Mutating a nanobody against a Caulobacter monooxygenase

The target is an antibiotic biosynthesis monooxygenase from an unclassified Caulobacter, or possibly one domain of it: METRVAIQAAFAPLPGQEAQVETVLRRMVGFTRAEPGCRRYDLFRTEAGFLLHEVYDDQAALEAHRAAGYFADYRRDIVPLLAWPITVTALAPLDAAAGNAAVDGVFGG

The starting binder is a 112-residue nanobody: EVQLVESGGGLVQAGGSLRLSCVASGITVSTSALAWYRQPPGNERDWVATIWKDKTYYADSVKGRFTVSRDNAKNTLYLQMNSLEPEDTATYYCWDKFNEIWGQGTLVTVSS

The two are predicted to dock like this:
Amino acid sequence: METRVAIQAAFAPLPGQEAQVETVLRRMVGFTRAEPGCRRYDLFRTEAGFLLHEVYDDQAALEAHRAAGYFADYRRDIVPLLAWPITVTALAPLDAAAGNAAVDGVFGG
Amino acid sequence: EVQLVESGGGLVQAGGSLRLSCVASGITVSTSALAWYRQPPGNERDWVATIWKDKTYYADSVKGRFTVSRDNAKNTLYLQMNSLEPEDTATYYCWDKFNEIWGQGTLVTVSS
């Protein structure tokens, strides 16, 4: 049984700020995927804007992600560009494929 | 402590104008990311306008009729609402994006 932590974050950019929001999120993809405790960090475009699907080893890994200097930079840069607060939803996996997470073990610290 | 206090709401006839105020304490309005939202009766809260640095942004439904501005000396955010329509009836909230603090709201009722 996996005890991993999964979340979803949804972003609704202000009109005309979609490209800037994407730029900030792509930087976060690069930094976050290099974290030893990050198992998945996928960025999607949605009709309302953007969505991240994130999976971490455990709660401590998520807290380490949120404590990183680049996390603070990202929130400072992105929050003014949004029409709505970042919507974070906790996810409890019911049936999740493990294949890609196993391959990602290469990112060890 | 960050506090935002809205005022200036009331009853106004369609086609009329109203100016809302949001007095801030614990932050400096000129360096904050501030926004107006509204919640029509029985509906969810909707974004209205944002001011950040020297730029302003508006929802399509209010563009051209509403103007967000600030008075740095009074540490106050304003929403000037012109050409009001019954659909503008709502409780209006001021919101500080960085601190995630809402004001208490001020009710605007636009009658036919």

Residues are numbered sequentially along each chain, without an antibody scheme. The site on the target combines helical Arg75, Arg76, Val79 and Pro80 with loop residues Leu14, Pro15, Gln17, Leu82, Ala83, Trp84 and Pro85. The nanobody meets this largely nonpolar surface with its framework and its three binding loops, CDR1 to CDR3. All structures and binding changes here are computed predictions, unconfirmed by measurement.

Each mutant is made from the best design so far and compared with it, and every mutation is in the binder.

Problem 1. Thr50, in CDR2, rests against the target's Leu14. Is binding predicted to be tighter or looser after Thr50Pro?

Solution. Looser. Proline still touches Leu14, so the contacts do not explain the loss. Its ring restricts the backbone and removes an amide hydrogen, which may disturb the local fold.

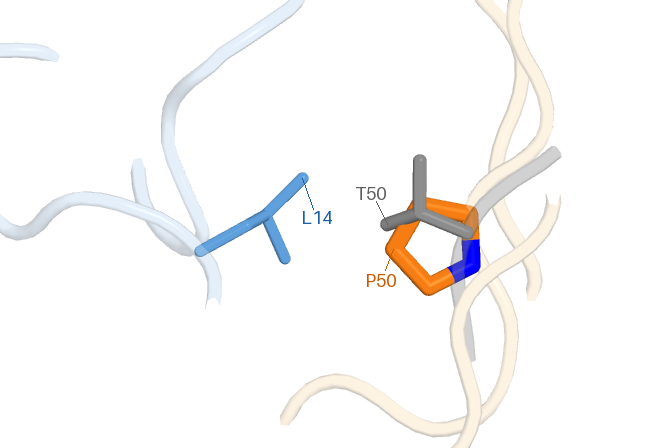
Thr50Pro, with the old side chain in gray, the new one in orange and the target's Leu14 in blue. The close-ups each come from a single predicted structure, whose polar contacts are dashed; a bond that most other predictions lack is treated as absent in the text.

Problem 2. Trp95, in CDR3, lies against the target's Pro85. For Trp95Leu, indicate the direction of any predicted change in binding.

Solution. Upward, by a large margin, and this mutant becomes the best design so far. Leucine keeps the Pro85 contact. The binder's Lys97 now presses against target Pro80, and its Glu100 exchanges a salt bridge with target Arg75 for contact with Pro85. The smaller side chain may let CDR3 settle more comfortably.

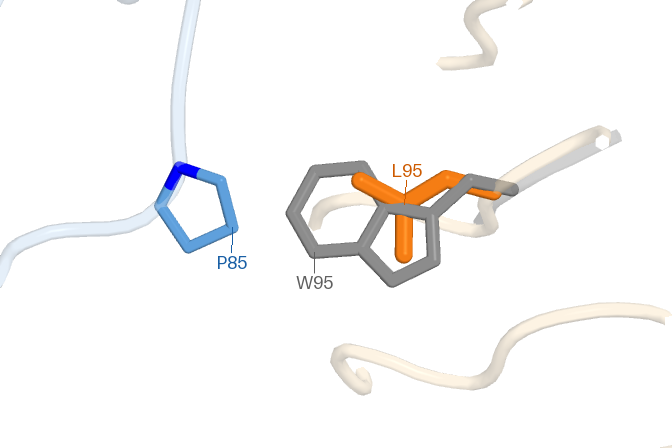
Trp95Leu beside the target's Pro85.

Problem 3. Glu100, in CDR3, now sits against target Pro85. For predicted binding, is Glu100Arg an upgrade or a downgrade?

Solution. A downgrade. Arginine also reaches Pro85, but the binder's Leu95 loses its contact there. A positive charge may also be unwelcome near target Arg75.

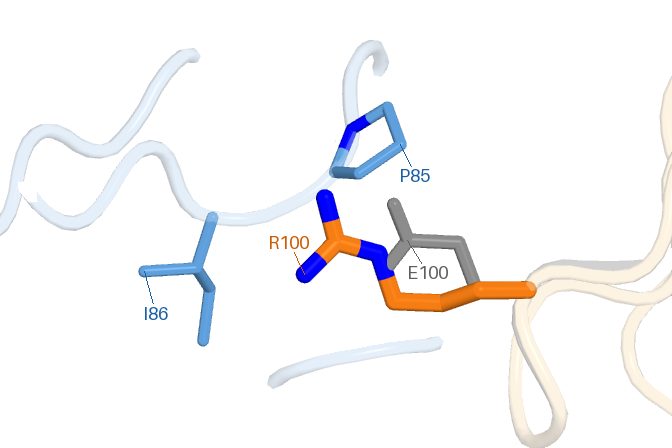
Glu100Arg with the target's Pro85 and Ile86.

Problem 4. Tyr57, in CDR2, touches the target's Leu14 and Gln17. What is the likely effect of Tyr57Asn?

Solution. A predicted loss in binding. Asparagine keeps Leu14 but gives up Gln17, and the binder's Lys97 no longer fits against target Pro80. The short amide probably cannot span the surface that the ring covers.

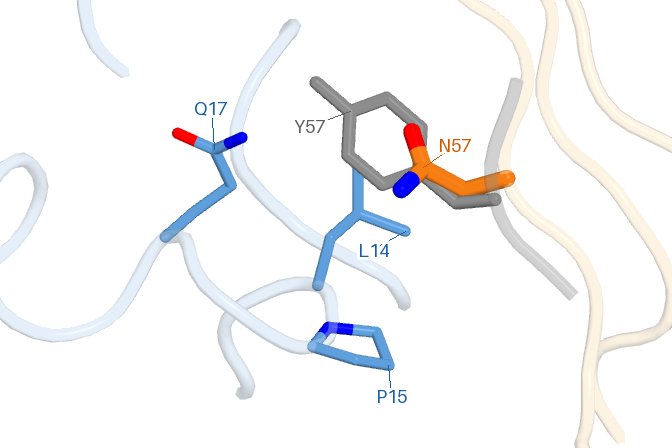
Tyr57Asn with the target's Leu14, Pro15 and Gln17.

Problem 5. Tyr57 thus still spans target Leu14 and Gln17. In what direction, if any, would Tyr57Asp move predicted binding?

Solution. Sharply downward. Aspartate only grazes Leu14. It is about the size of asparagine, so the larger loss suggests an added cost for placing a charge beside a nonpolar side chain.

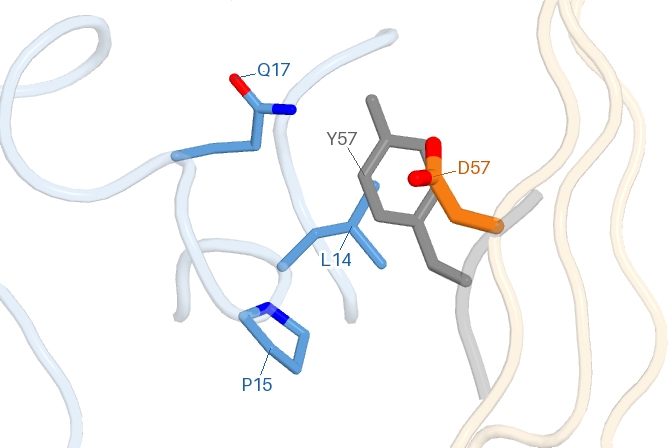
Tyr57Asp near the target's Leu14, Pro15 and Gln17.

Problem 6. Phe98, in CDR3, lies across Arg76, Val79 and Pro80 on the helical part of the target. Is modelled binding tighter or looser after Phe98Ser?

Solution. Much looser. Serine makes only faint contact with Val79. A small polar group probably leaves exposed the surface that the phenyl ring buries.

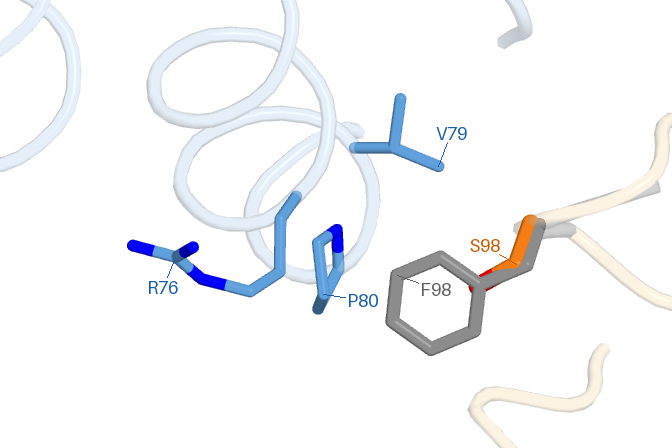
Phe98Ser with the target's Arg76, Val79 and Pro80.

Problem 7. Glu100Asp shortens the acidic side chain that touches target Pro85. Indicate the direction of any predicted change in binding.

Solution. Steeply downward. Aspartate forms a salt bridge with target Arg75 but leaves Pro85. The starting design has such a bridge too, so this charge pair seems to be worth little, perhaps because water competes for both partners.

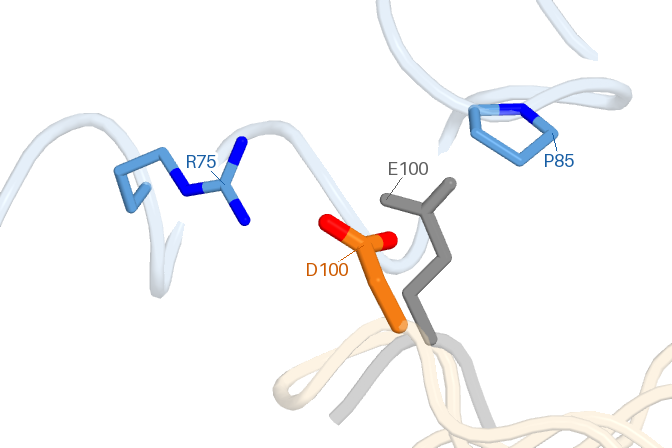
Glu100Asp with the target's Arg75 and Pro85.

Problem 8. Tyr57Leu replaces the ring against target Leu14 and Gln17 with a branched hydrocarbon. For predicted binding, is it an upgrade or a downgrade?

Solution. A large downgrade. Leucine touches Gln17 but not Leu14. Elsewhere, the binder's Trp47 loses target Ala83 and its Leu95 loses target Pro85. Nonpolar character alone seems insufficient here, and the ring's flat shape and reach may matter.

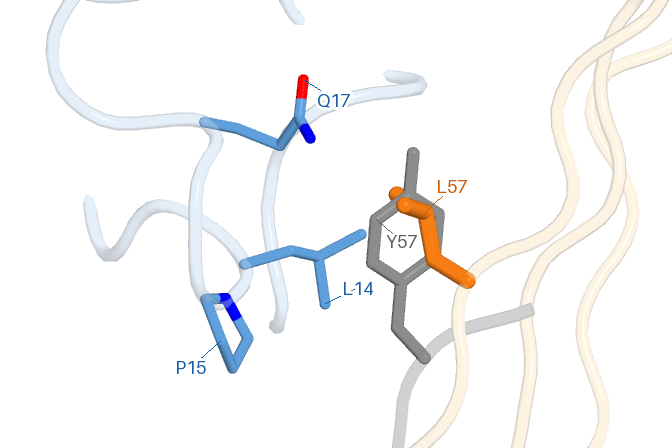
Tyr57Leu beside the target's Leu14, Pro15 and Gln17.

Problem 9. Trp52, in CDR2, leans on the target's Pro80. What is the likely effect of Trp52Gly?

Solution. A large predicted loss in binding. The mutant cannot be placed reliably on the target, so its contacts are unknown. Aromatic rings pair well with proline, whereas glycine offers no side chain and loosens the backbone, and either change could contribute.

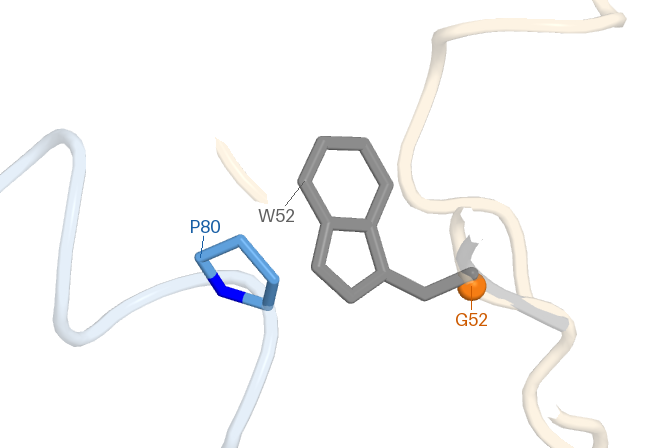
Trp52Gly, with the mutant overlaid on the earlier design's pose beside the target's Pro80.

Problem 10. Phe98 covers target Arg76, Val79 and Pro80. In what direction, if any, would Phe98Asp move computed binding?

Solution. Far downward. Aspartate merely brushes Val79 and Pro80 and forms no salt bridge with Arg76. A new hydrogen bond between the binder's Tyr57 and target Gln17 apparently cannot make up for the missing ring.

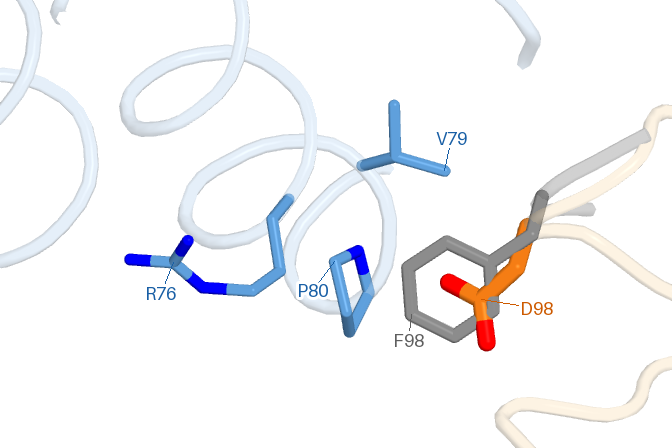
Phe98Asp with the target's Arg76, Val79 and Pro80.

Problem 11. Lys97, in CDR3, touches target Val79 and Pro80 and hydrogen-bonds to the backbone of Pro80 and Leu82. Is predicted binding tighter or looser after Lys97Phe?

Solution. Much looser. Phenylalanine meets target Val79, Leu82 and Trp84, but the hydrogen bonds are gone. The broad, rigid ring may fit too awkwardly to repay that loss.

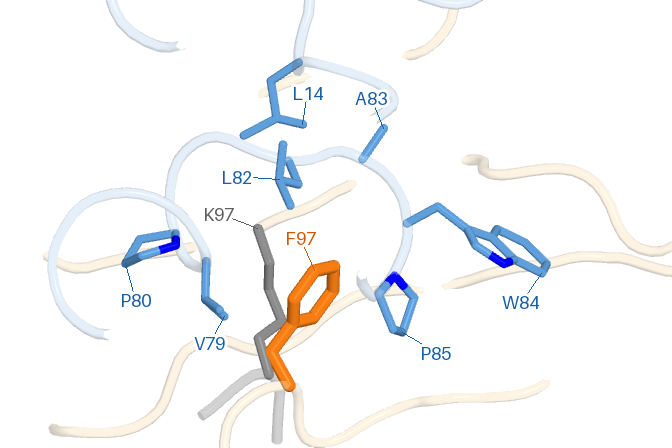
Lys97Phe among target residues including Val79, Pro80, Leu82 and Trp84.

Problem 12. Tyr58, in CDR2, makes only glancing contact with target Pro15. For Tyr58Glu, indicate the direction of any change in binding.

Solution. Downward: predicted binding deteriorates. Glutamate has no lasting contact with the target. So little contact is lost that the cause is unclear, though tyrosine may help support the binder's own structure.

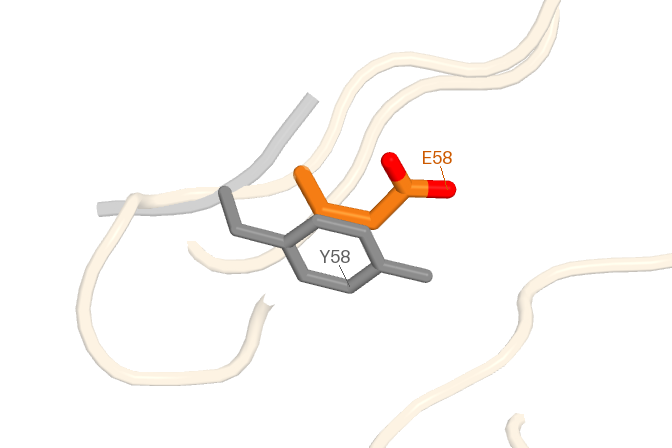
Tyr58Glu, with no target residue near enough to be drawn.

Problem 13. Phe98Asn puts a neutral amide in place of the ring on target Arg76, Val79 and Pro80. For predicted binding, is it an upgrade or a downgrade?

Solution. A severe downgrade. The modelled arrangement is too uncertain for contacts to be read. Together with serine and aspartate, the result suggests that small polar residues cannot stand in for this ring.

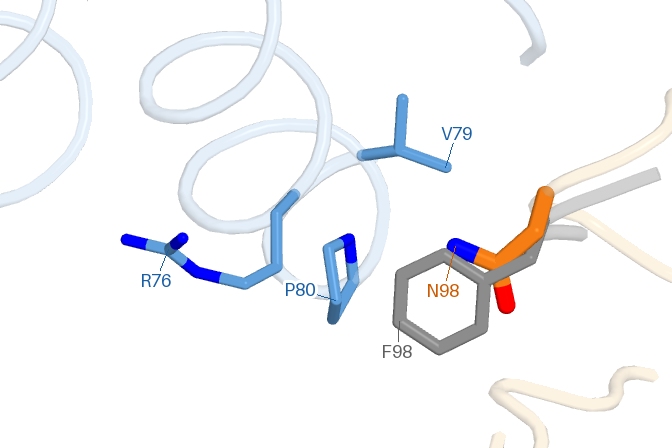
Phe98Asn with the target's Arg76, Val79 and Pro80.

Problem 14. Glu100 remains against target Pro85. What is the likely effect of Glu100Tyr?

Solution. A large loss in computed binding. Tyrosine also lies against Pro85, so the contacts offer no explanation. Simply touching that proline appears not to be enough.

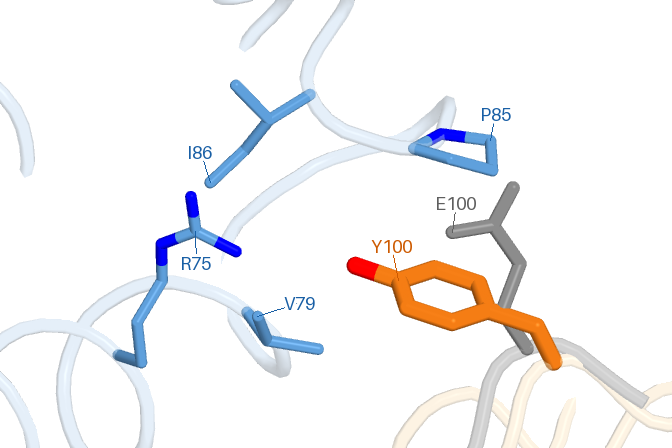
Glu100Tyr with the target's Arg75, Val79, Pro85 and Ile86.

Problem 15. Leu95 contacts target Pro85. In what direction, if any, would Leu95Ile move predicted binding?

Solution. Strongly downward. Isoleucine keeps no consistent contact with the target. It has the same atoms as leucine but branches nearer the backbone, which may hold its bulk away from Pro85.

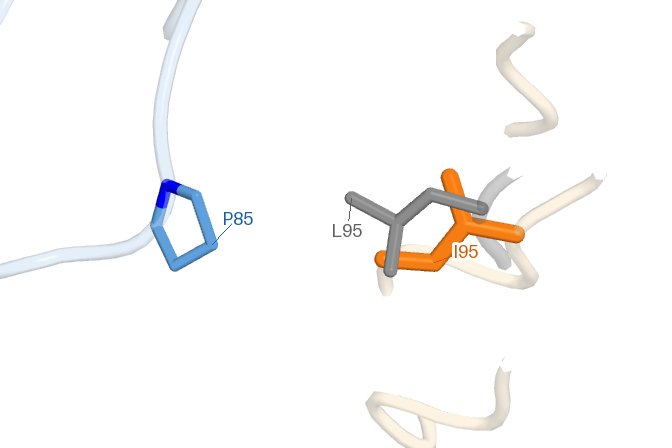
Leu95Ile beside the target's Pro85.

Problem 16. Glu100Gln removes the charge from the side chain at target Pro85 while keeping its length. Is binding expected to be tighter or looser?

Solution. Much looser. Glutamine only skims target Arg75 and Pro85, and the binder's Leu95 loses Pro85. Glutamate's charge may help position the loop even without a salt bridge, although the milder loss with arginine shows that charge cannot be the whole story.

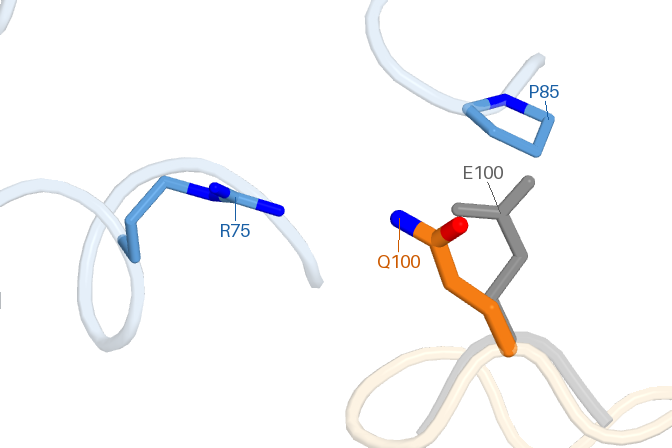
Glu100Gln with the target's Arg75 and Pro85.

Problem 17. Lys97 still touches target Val79 and Pro80 and bonds to the backbone of Pro80 and Leu82. For Lys97Met, indicate the direction of any change in binding.

Solution. Upward: predicted binding improves, and Trp95Leu+Lys97Met becomes the best design so far. Methionine gives up the hydrogen bonds and nestles against target Leu82, Trp84 and Pro85. Slim and flexible, it can probably follow this nonpolar surface as phenylalanine cannot, while avoiding the cost of burying lysine's charge.

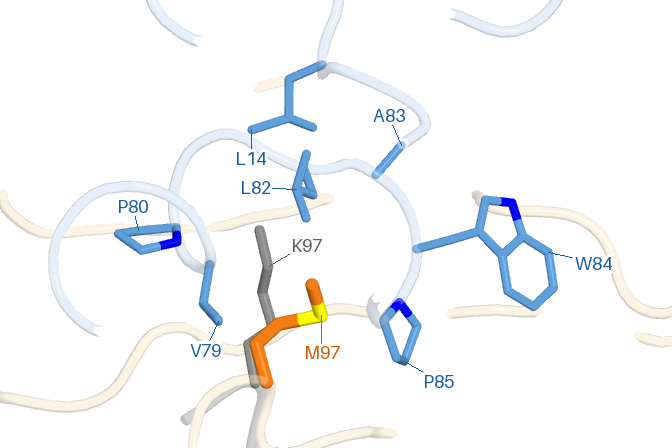
Lys97Met among target residues including Pro80, Leu82, Trp84 and Pro85.

Problem 18. With Met97 in place, Glu100 still meets target Pro85. For predicted binding, is Glu100Val an upgrade or a downgrade?

Solution. A large downgrade. Valine retains the Pro85 contact, leaving the loss unexplained by contacts. It lacks both the length and the charge of glutamate, and either may matter.

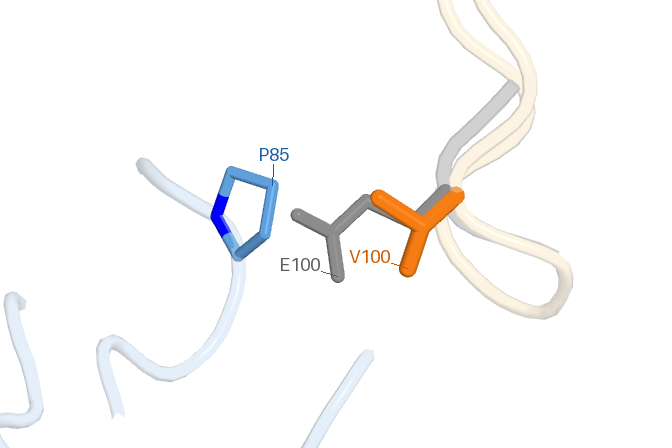
Glu100Val beside the target's Pro85.

Problem 19. In the same design, Phe98 lies over target Arg76, Val79 and Pro80. What is the likely effect of Phe98Thr?

Solution. A predicted loss in binding, so phenylalanine stays. Threonine just brushes Val79, and its methyl group is probably too small to replace the ring.

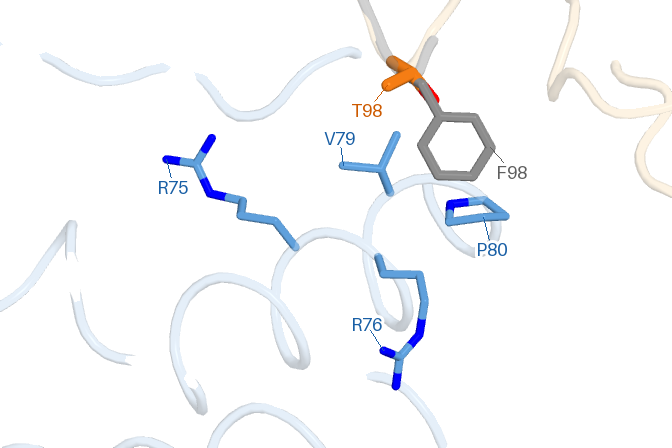
Phe98Thr with the target's Arg75, Arg76, Val79 and Pro80.

The best design overall is Trp95Leu+Lys97Met, which has a confidently modelled interface and is predicted to bind far better than the starting nanobody: EVQLVESGGGLVQAGGSLRLSCVASGITVSTSALAWYRQPPGNERDWVATIWKDKTYYADSVKGRFTVSRDNAKNTLYLQMNSLEPEDTATYYCLDMFNEIWGQGTLVTVSS

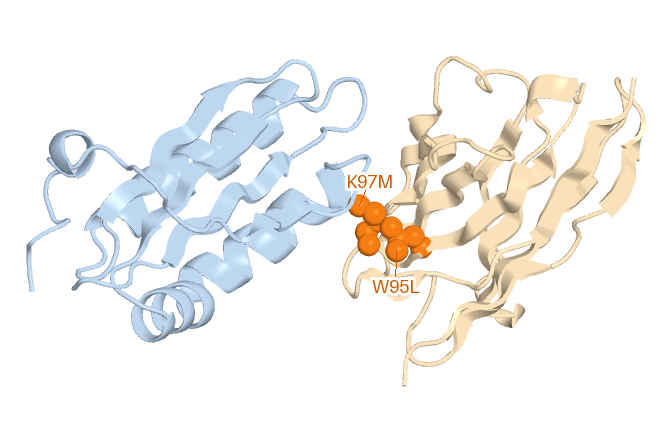
The final complex, with the target in pale blue, the binder in pale orange and the side chains from Trp95Leu+Lys97Met as orange spheres.

The predictions favor a binder that covers this target's nonpolar surface with closely fitting side chains. In CDR3, that means leucine at 95 against target Pro85, flexible methionine at 97 against Leu82, Trp84 and Pro85, and phenylalanine at 98 across Arg76, Val79 and Pro80. Glutamate at 100 outperforms every replacement tried, for reasons the contacts only partly reveal.

In CDR2, they favor keeping Trp52 on target Pro80, Tyr57 on target Leu14 and Gln17, and the neighboring Thr50 and Tyr58. The binder's Ala33 meets target Pro80, while its framework residues Tyr37, Arg45 and Trp47 together cover target Leu14, Pro15, Ala83 and Trp84, with Tyr37 hydrogen-bonding to the Ala83 backbone. No mutant tests these last four positions.

The predictions disfavor trading the interface's aromatic rings for smaller or charged groups, as well as proline at 50, isoleucine or tryptophan at 95 and phenylalanine at 97. At this site, they tend to reward a well-matched shape over an added salt bridge or hydrogen bond.